# Shaping a nanobody against FliW

The target is FliW, a flagellar assembly factor from Clostridium. The binding site is a largely hydrophobic patch of strands, bordered by loops that carry several charged side chains.

FliW sequence: MANIDSIFNTDIFFKDGLLGLEEYKTYALEMIEENGVFYLLQNKEDRELAFVVINPFTLKEDYEVKLDDKLVEELDIKKEEEVLIVNTVTLGEKKEDFTSNFMAPLIINVANNKGKQIILNDSRYKIKEKIFKE

Starting nanobody: QVQLVESGGGLVQAGGSLRLSCAASGSPNISFRMGWYRQAPGKQRELVAVINVLGRTNYADSVEGRSTISSDNAKNTVYLQLSSLKPEDTAVYYCNALIALDPKSEFVLLYWGQGTQVTVSS

Computed backbone of the complex, before any changes:
């Protein structure tokens, strides 16, 4: 897992944007809470818009994200240590309704600040994985 | 039609206390984070306190030990109790919240209230 501390408050460029909001390309990752698991992916082109993201490995230790050769080339990934993975969170009416999208992680190269949201072809992973246990 | 409505501001003598409240109406979802910021004349808006949906809090150094932020998630309302008030606490206090407009949307929007004036006299 990449050192997430080095990427905070830097501009991250998503050439293809994020699913559903492809026109916005530049985000910054911000720490929301001390010792927490949530981060804010702040849109740098519209400061009122953001995504809540989570480190998916805190929820699913055995989470597997295969980076194909096209993605590795597109993001210029040279070492595994350059890769940061975060997943978006969908809010709900109660905190027990919050989910995270494990099917479409965000892949960030912390060495060059390039990012891409990909869609996994793996039936183990769902768009709406519960975050909070009851 | 999300709206943030602040209340509880006013004039108070130094050493006194105030309780600010902010209700977020029109949101289909619970707020992920709510907070209070303030802006004194001629200064930039600065953080006072934030609380997230898990109840975790963060305070600016200038108010730590003199303030308490709390929330009532069922009412989508945040409160800020300020005590031992000083003239330098005089500012417009703004509430904000991170809110999702649509249960199907993965993004959140930052909403601001219109602000409430707090004036601390000596």
């Amino acid at each position: 897992m990449a050192n997430i501390d080095s990427i905070f408050n830097t501009d991250i460029f998503f050439k293809d944007g994020l699913l559903g909001l492809e026109e916005y390309k530049t985000y910054a990752l911000e720490m929301i809470e001390e010792n927490g698991v949530f981060y804010l992916l702040q849109n740098k082109e519209d400061r009122e818009l953001a995504f809540v993201v989570i480190n998916p490995f805190t929820l699913k230790e055995d989470y597997e994200v295969k980076l194909d050769d096209k993605l590795v080339e597109e993001l210029d990934i040279k070492k595994e240590e350059e890769v940061l993975i975060v997943n978006t969170v969908t809010l709900g009416e109660k905190k027990e309704d919050f989910t995270s999208n494990f099917m479409a992680p965000l892949i960030i190269n912390v060495a060059n600040n390039k990012g891409k949201q990909i869609i996994l072809n793996d039936s183990r992973y769902k768009i709406k994985e519960k975050i909070f246990k009851e | 039609q999300v709206q943030l409505v602040e209340s509880g501001g006013g004039l108070v003598q130094a050493g006194g206390s105030l309780r600010l409240s902010c209700a977020a109406s029109g949101s289909p979802n619970i707020s992920f984070r709510m907070g209070w910021y303030r802006q004194a004349p001629g200064k930039q808006r600065e953080l006072v306190a934030v609380i997230n949906v898990l109840g975790r809090t963060n305070y600016a150094d200038s108010v730590e030990g003199r303030s308490t932020i709390s929330s009532d998630n069922a009412k989508n309302t945040v409160y800020l109790q300020l005590s031992s008030l000083k003239p330098e606490d005089t500012a417009v206090y703004y509430c904000n919240a991170l809110i999702a407009l649509d249960p199907k949307s993965e993004f959140v929007l930052l909403y601001w209230g219109q602000g409430t004036q707090v004036t601390v006299s000596s």

Every structure and outcome here is computed, and none comes from a measurement. Numbering runs sequentially along each chain and follows no antibody scheme.

At the start, the nanobody's CDR3 makes backbone hydrogen bonds with target E48 and A50, CDR1 lies against the loop around target G92, and CDR2 reaches target E33, F98 and F132. Each design mutates the parent, meaning the best nanobody so far.

## The acidic rim and the CDR1 pocket

What does N52T + L109R do to the starting nanobody?

The pair is predicted to strengthen binding and becomes the parent. In CDR3, R109 keeps the leucine's contact with target L49 and adds packing and a salt bridge with target E48. In CDR2, T52 gives up the asparagine's hydrogen bond to target E33. The new charge pair is a plausible cause, though the two mutations are not separated.

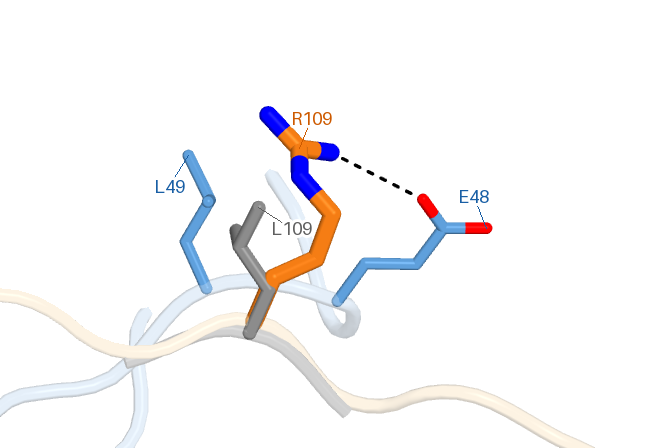
L109R beside target E48 and L49, with the old side chain gray, the new one orange and target residues blue. In every panel, a dashed line is a polar contact in that particular model; a bond that most other predictions lack is treated as absent in the text.

How does F32Y fare in CDR1?

It brings a large predicted loss, so the parent stays. Binder F32 sits in a pocket formed by target I32, F38, V52 and L91. The mutant cannot be placed reliably on FliW, so one can only infer that these nonpolar surroundings suit a hydroxyl poorly.

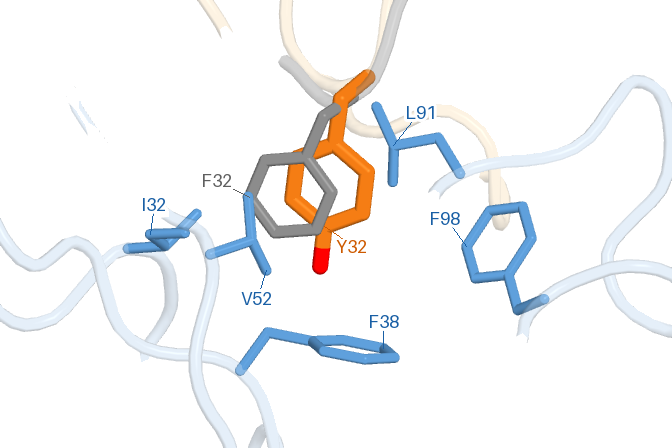
F32Y among target I32, F38, V52, L91 and F98.

What happens with I30N + F32Y?

Predicted binding is far weaker, and the design is dropped. The parent's I30 makes a backbone hydrogen bond with target G92 and rests against target E93, K94 and F98. Asparagine offers less nonpolar surface, but there is no dependable model of this complex, and F32Y alone could account for the loss.

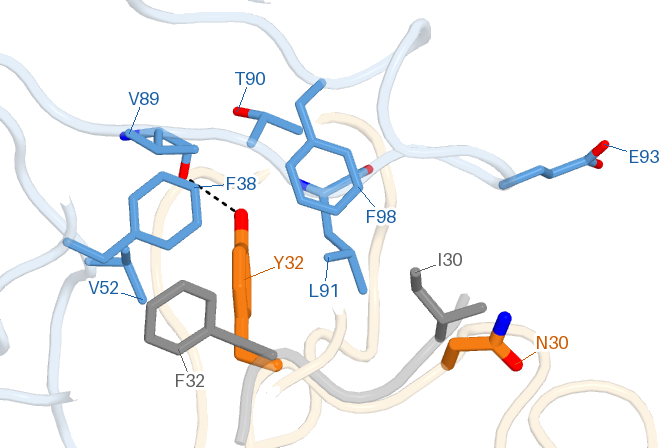
I30N + F32Y with target F38, V52, L91, E93 and F98.

Does R33Q + R109I change anything?

The pair is predicted to be harmless but no help, and the parent is kept. Binder position 33, in CDR1, only grazes FliW with either side chain. I109 still touches target L49 but loses the salt bridge to target E48, which suggests the bridge is dispensable unless R33Q offsets its loss.

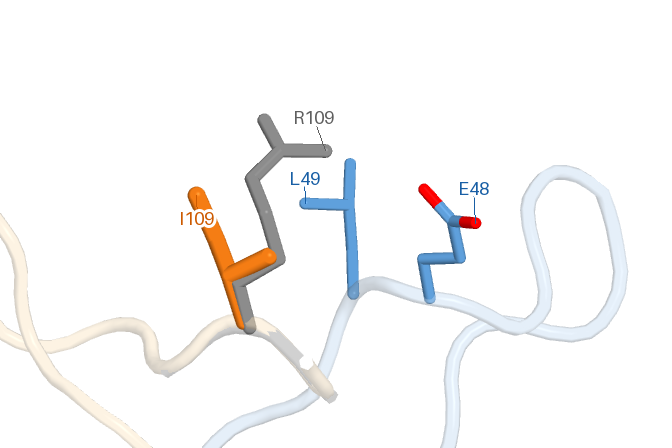
R109I next to target E48 and L49.

## The CDR3 edge and its neighbours

What is the effect of F107Y in CDR3?

This mutation is predicted to be helpful and is carried forward. Both rings lie against target L21, L49 and F51, so the contacts do not explain the gain. The same added hydroxyl has opposite effects at binder positions 32 and 107.

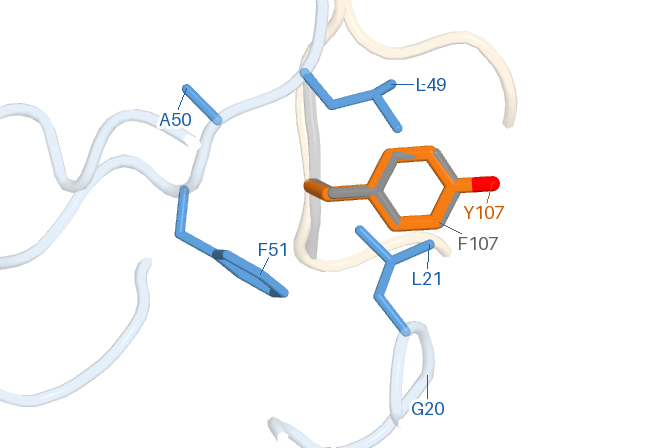
F107Y with target G20, L21, L49, A50 and F51.

What follows from E106P, one residue earlier?

Predicted binding is about the same, so E106 stays. The glutamate hydrogen-bonds to target T88 and N101, whereas proline keeps only the contact with target F51. Binder P28 also loses its packing with target E93, as does R109 with target E48. Proline may repay these losses by stiffening the loop.

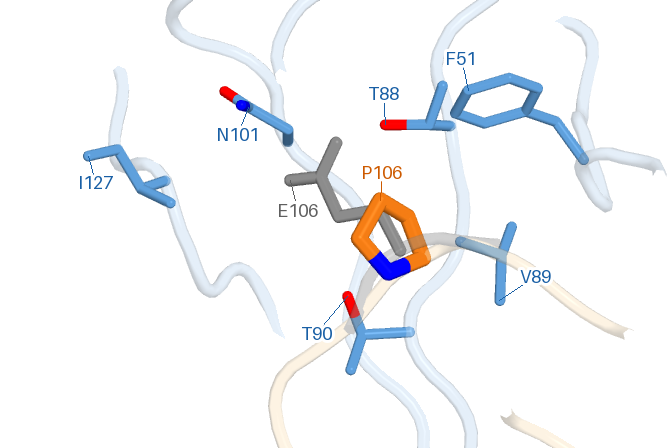
E106P near target F51, T88, T90 and N101.

How does N58K + S105V compare with the parent?

It gives a predicted gain, and both mutations are kept. Position 58 in CDR2 has no lasting contact with FliW before or after. In CDR3, valine loses the serine's faint touch on target T90, while binder P28 comes away from target E93. Nothing in these contacts accounts for the improvement.

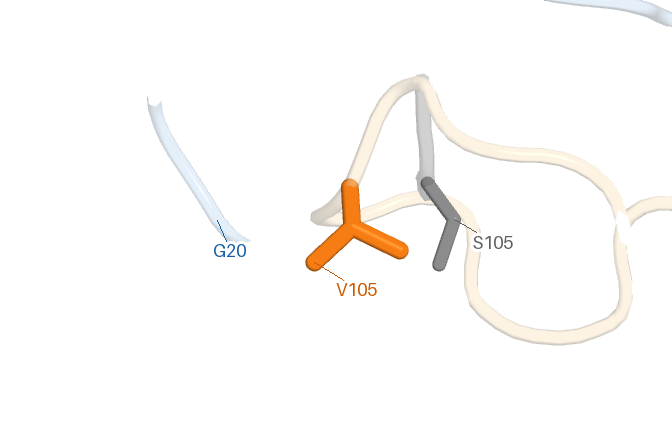
S105V shown with target G20.

What does F32Y + V105A do to this parent?

It is predicted to weaken binding greatly and is set aside. Y32 meets the same residues as phenylalanine, target I32, F38, V52 and L91. A105 brushes target T90, and binder L54 gains a contact with target K95. With the pocket contacts preserved, the likely cost is burying a polar hydroxyl, although V105A may contribute.

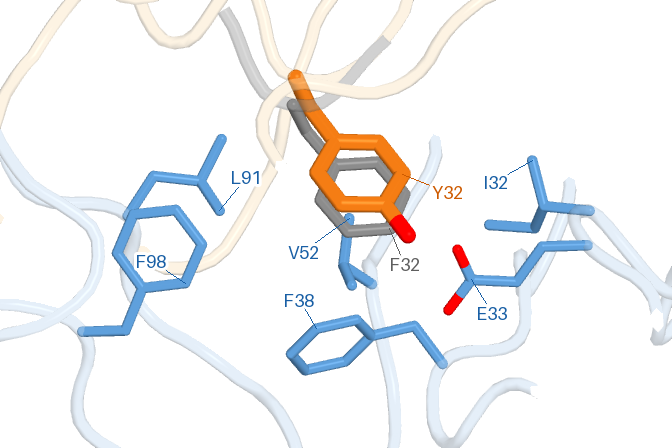
F32Y surrounded by target I32, E33, F38, V52, L91 and F98.

What comes of E106H + R109W, both in CDR3?

The result is a large predicted loss, and the parent stands. H106 stays against target F51 and T88 but exchanges hydrogen bonds with target T88 and N101 for one to the backbone of target L19. W109 covers target E48 and L49 without a salt bridge. Earlier designs shed those same polar interactions at no net cost, so the bulk of one or both rings is a likelier cause.

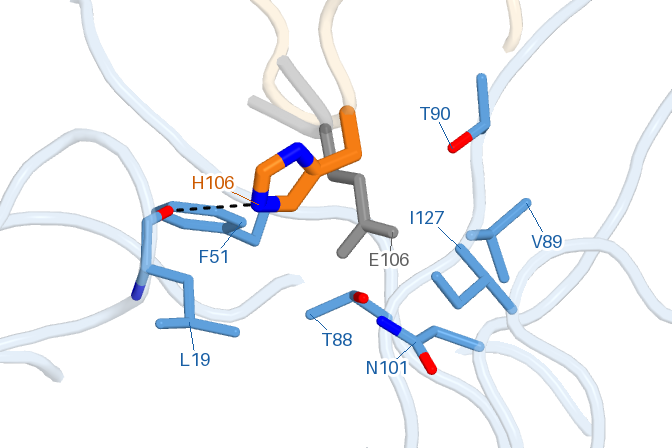
E106H with target L19, F51, T88 and N101.

## The flanks at target G92 and E48

How does the complex respond to N29S in CDR1?

Predicted binding is stronger, and S29 joins the parent. Like asparagine, serine lies against target L91 and G92. A smaller side chain may sit more easily beside this loop, but the unchanged contacts leave the reason open.

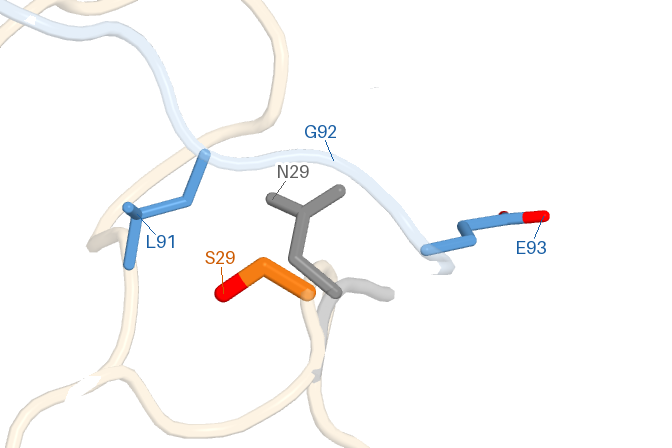
N29S beside target L91, G92 and E93.

What about L110R in CDR3?

It is predicted to be very harmful, so leucine remains. Arginine preserves the packing and backbone hydrogen bond with target E48, and adds a salt bridge to target E30 and a hydrogen bond to target Q42. Across the interface, however, binder S29 leaves target L91 and G92, and I30 loses its backbone bond to that glycine. The new polar contacts may shift the nanobody at CDR1's expense.

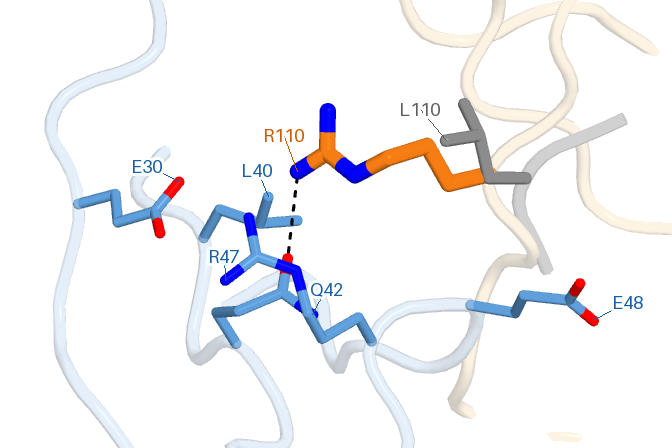
L110R among target E30, L40, Q42, R47 and E48.

Where does K104D + L110R stand?

This pair is predicted to weaken binding and is not kept. In CDR3, D104 forms a salt bridge with target K128, where lysine had no regular partner. R110 reaches target Q42, and CDR1 again loses the S29 contacts and the backbone bond, although I30 now leans on target L91 and G92. The loss is smaller than with L110R alone, so K104D appears to soften it, perhaps through its salt bridge.

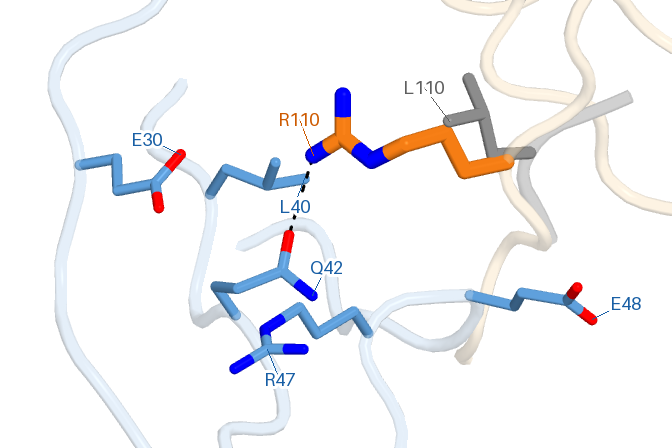
L110R with target E30, L40, Q42, R47 and E48.

## The hydrophobic strands and their borders

What does L101D + E106P bring to CDR3?

It brings a predicted gain and becomes the parent. Neither leucine nor aspartate at binder position 101 holds a contact with FliW. P106 rests on target F51 and gives up the hydrogen bonds to target T88 and N101. Proline alone made no difference in an earlier parent, so aspartate or the combination may favor a suitable loop shape. The contacts themselves offer no explanation.

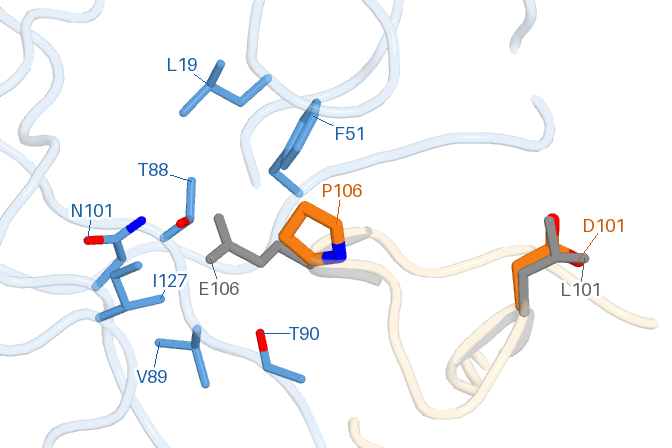
L101D + E106P with target L19, F51, T88 and N101.

How does F32M + V108Y turn out?

Predicted binding is much weaker, and neither mutation is retained. M32 loses the phenylalanine's contact with target I32. In CDR3, Y108 keeps the backbone bond to target A50, shifts its packing from that residue to target F51, and hydrogen-bonds to the backbone of target V89 and L91. CDR2 gains contacts, but binder S29 and I30 lose their hold on target G92. Both mutated side chains meet target V52 and L91, so a lost ring, added bulk or both could disturb this shared core.

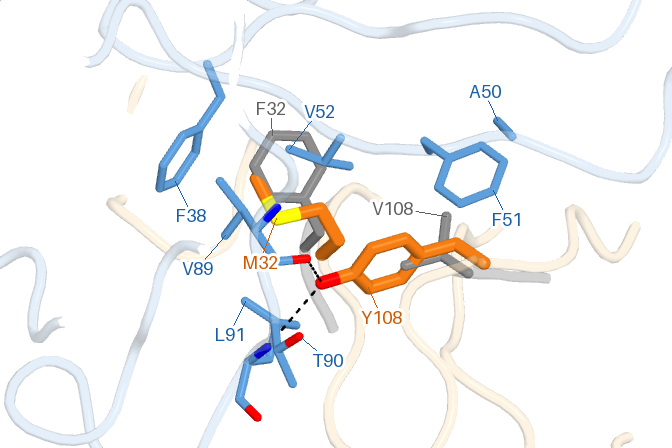
F32M + V108Y among target F38, A50, F51, V52, V89 and L91.

What is the result of L54Y + Y107W?

The pair is predicted to strengthen binding and is adopted. In CDR2, Y54 retains the leucine's contacts with target F38 and F132 and adds packing and a hydrogen bond with target E33. W107 stays on target L21 and F51 while trading target L49 for G20, and binder V53 picks up target K95. Larger aromatics seem to suit these borders, though either mutation could supply the gain.

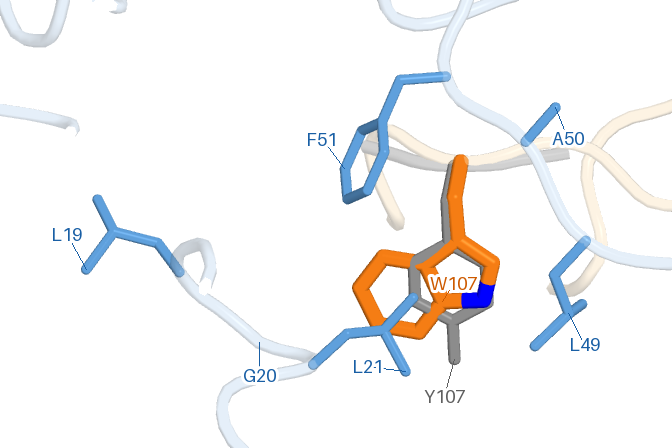
Y107W with target G20, L21, L49 and F51.

What does F32L do in the CDR1 pocket?

It is predicted to be harmful, and phenylalanine stays. Leucine touches target I32, F38 and V52 but no longer reaches target L91. New hydrogen bonds, from binder T52 to target E33 and between the backbones of binder P106 and target V52, do not make up the difference. The pocket appears to need the ring's size and shape as well as its nonpolar character.

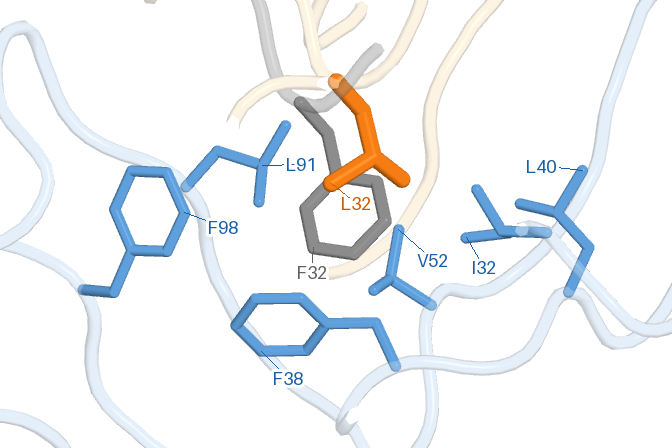
F32L among target I32, F38, L40, V52, L91 and F98.

How does F32Y + V105L fare?

A large predicted loss leaves the parent in place. L105, like valine, only skims target T90, and Y32 keeps the pocket contacts. Binder T52 gains a contact with target I32, while Y54 loses its hydrogen bond to target E33. Every design containing F32Y fares similarly, which again points to a poorly accommodated hydroxyl.

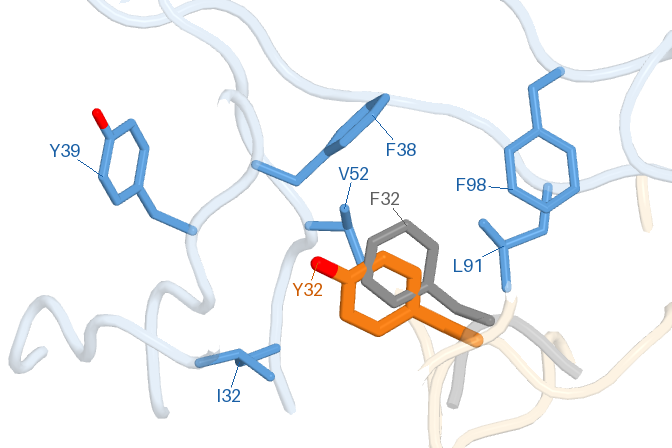
F32Y with target I32, F38, Y39, V52, L91 and F98.

## The whole interface

The best design is the one produced by L54Y + Y107W. Relative to the start it carries N29S + N52T + L54Y + N58K + L101D + S105V + E106P + F107W + L109R. Its predicted binding is far stronger, and its interface is modelled with confidence.

Final nanobody: QVQLVESGGGLVQAGGSLRLSCAASGSPSISFRMGWYRQAPGKQRELVAVITVYGRTKYADSVEGRSTISSDNAKNTVYLQLSSLKPEDTAVYYCNALIADDPKVPWVRLYWGQGTQVTVSS

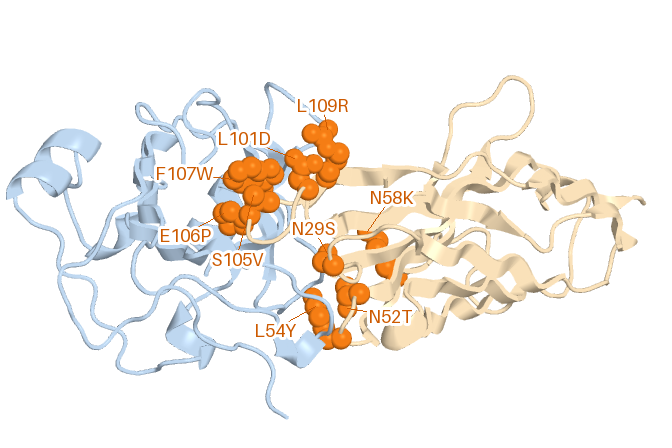
The final complex, with FliW pale blue, the nanobody pale orange and side chains that differ from the start as orange spheres.

In CDR1, the predictions favor phenylalanine at position 32, filling the pocket of target I32, F38, V52 and L91. Beside it they favor a small serine at 29 and an intact backbone bond from I30 to target G92.

In CDR3, the favored arrangement has compact V108 and nonpolar L110 bonded to the backbone of target A50 and E48, with tyrosine or tryptophan at 107 over target L21 and F51. Binder Y54 and R109 complement target E33 and E48, though each arrived with another mutation. Position 106 accepts glutamate or proline, and 109 appears to tolerate isoleucine.

The predictions argue against tyrosine or leucine at 32, arginine at 110, and the pairs E106H + R109W and F32M + V108Y. Extra hydrogen bonds and salt bridges bring no predicted gain over the parent when CDR1 loses its backbone bond to FliW.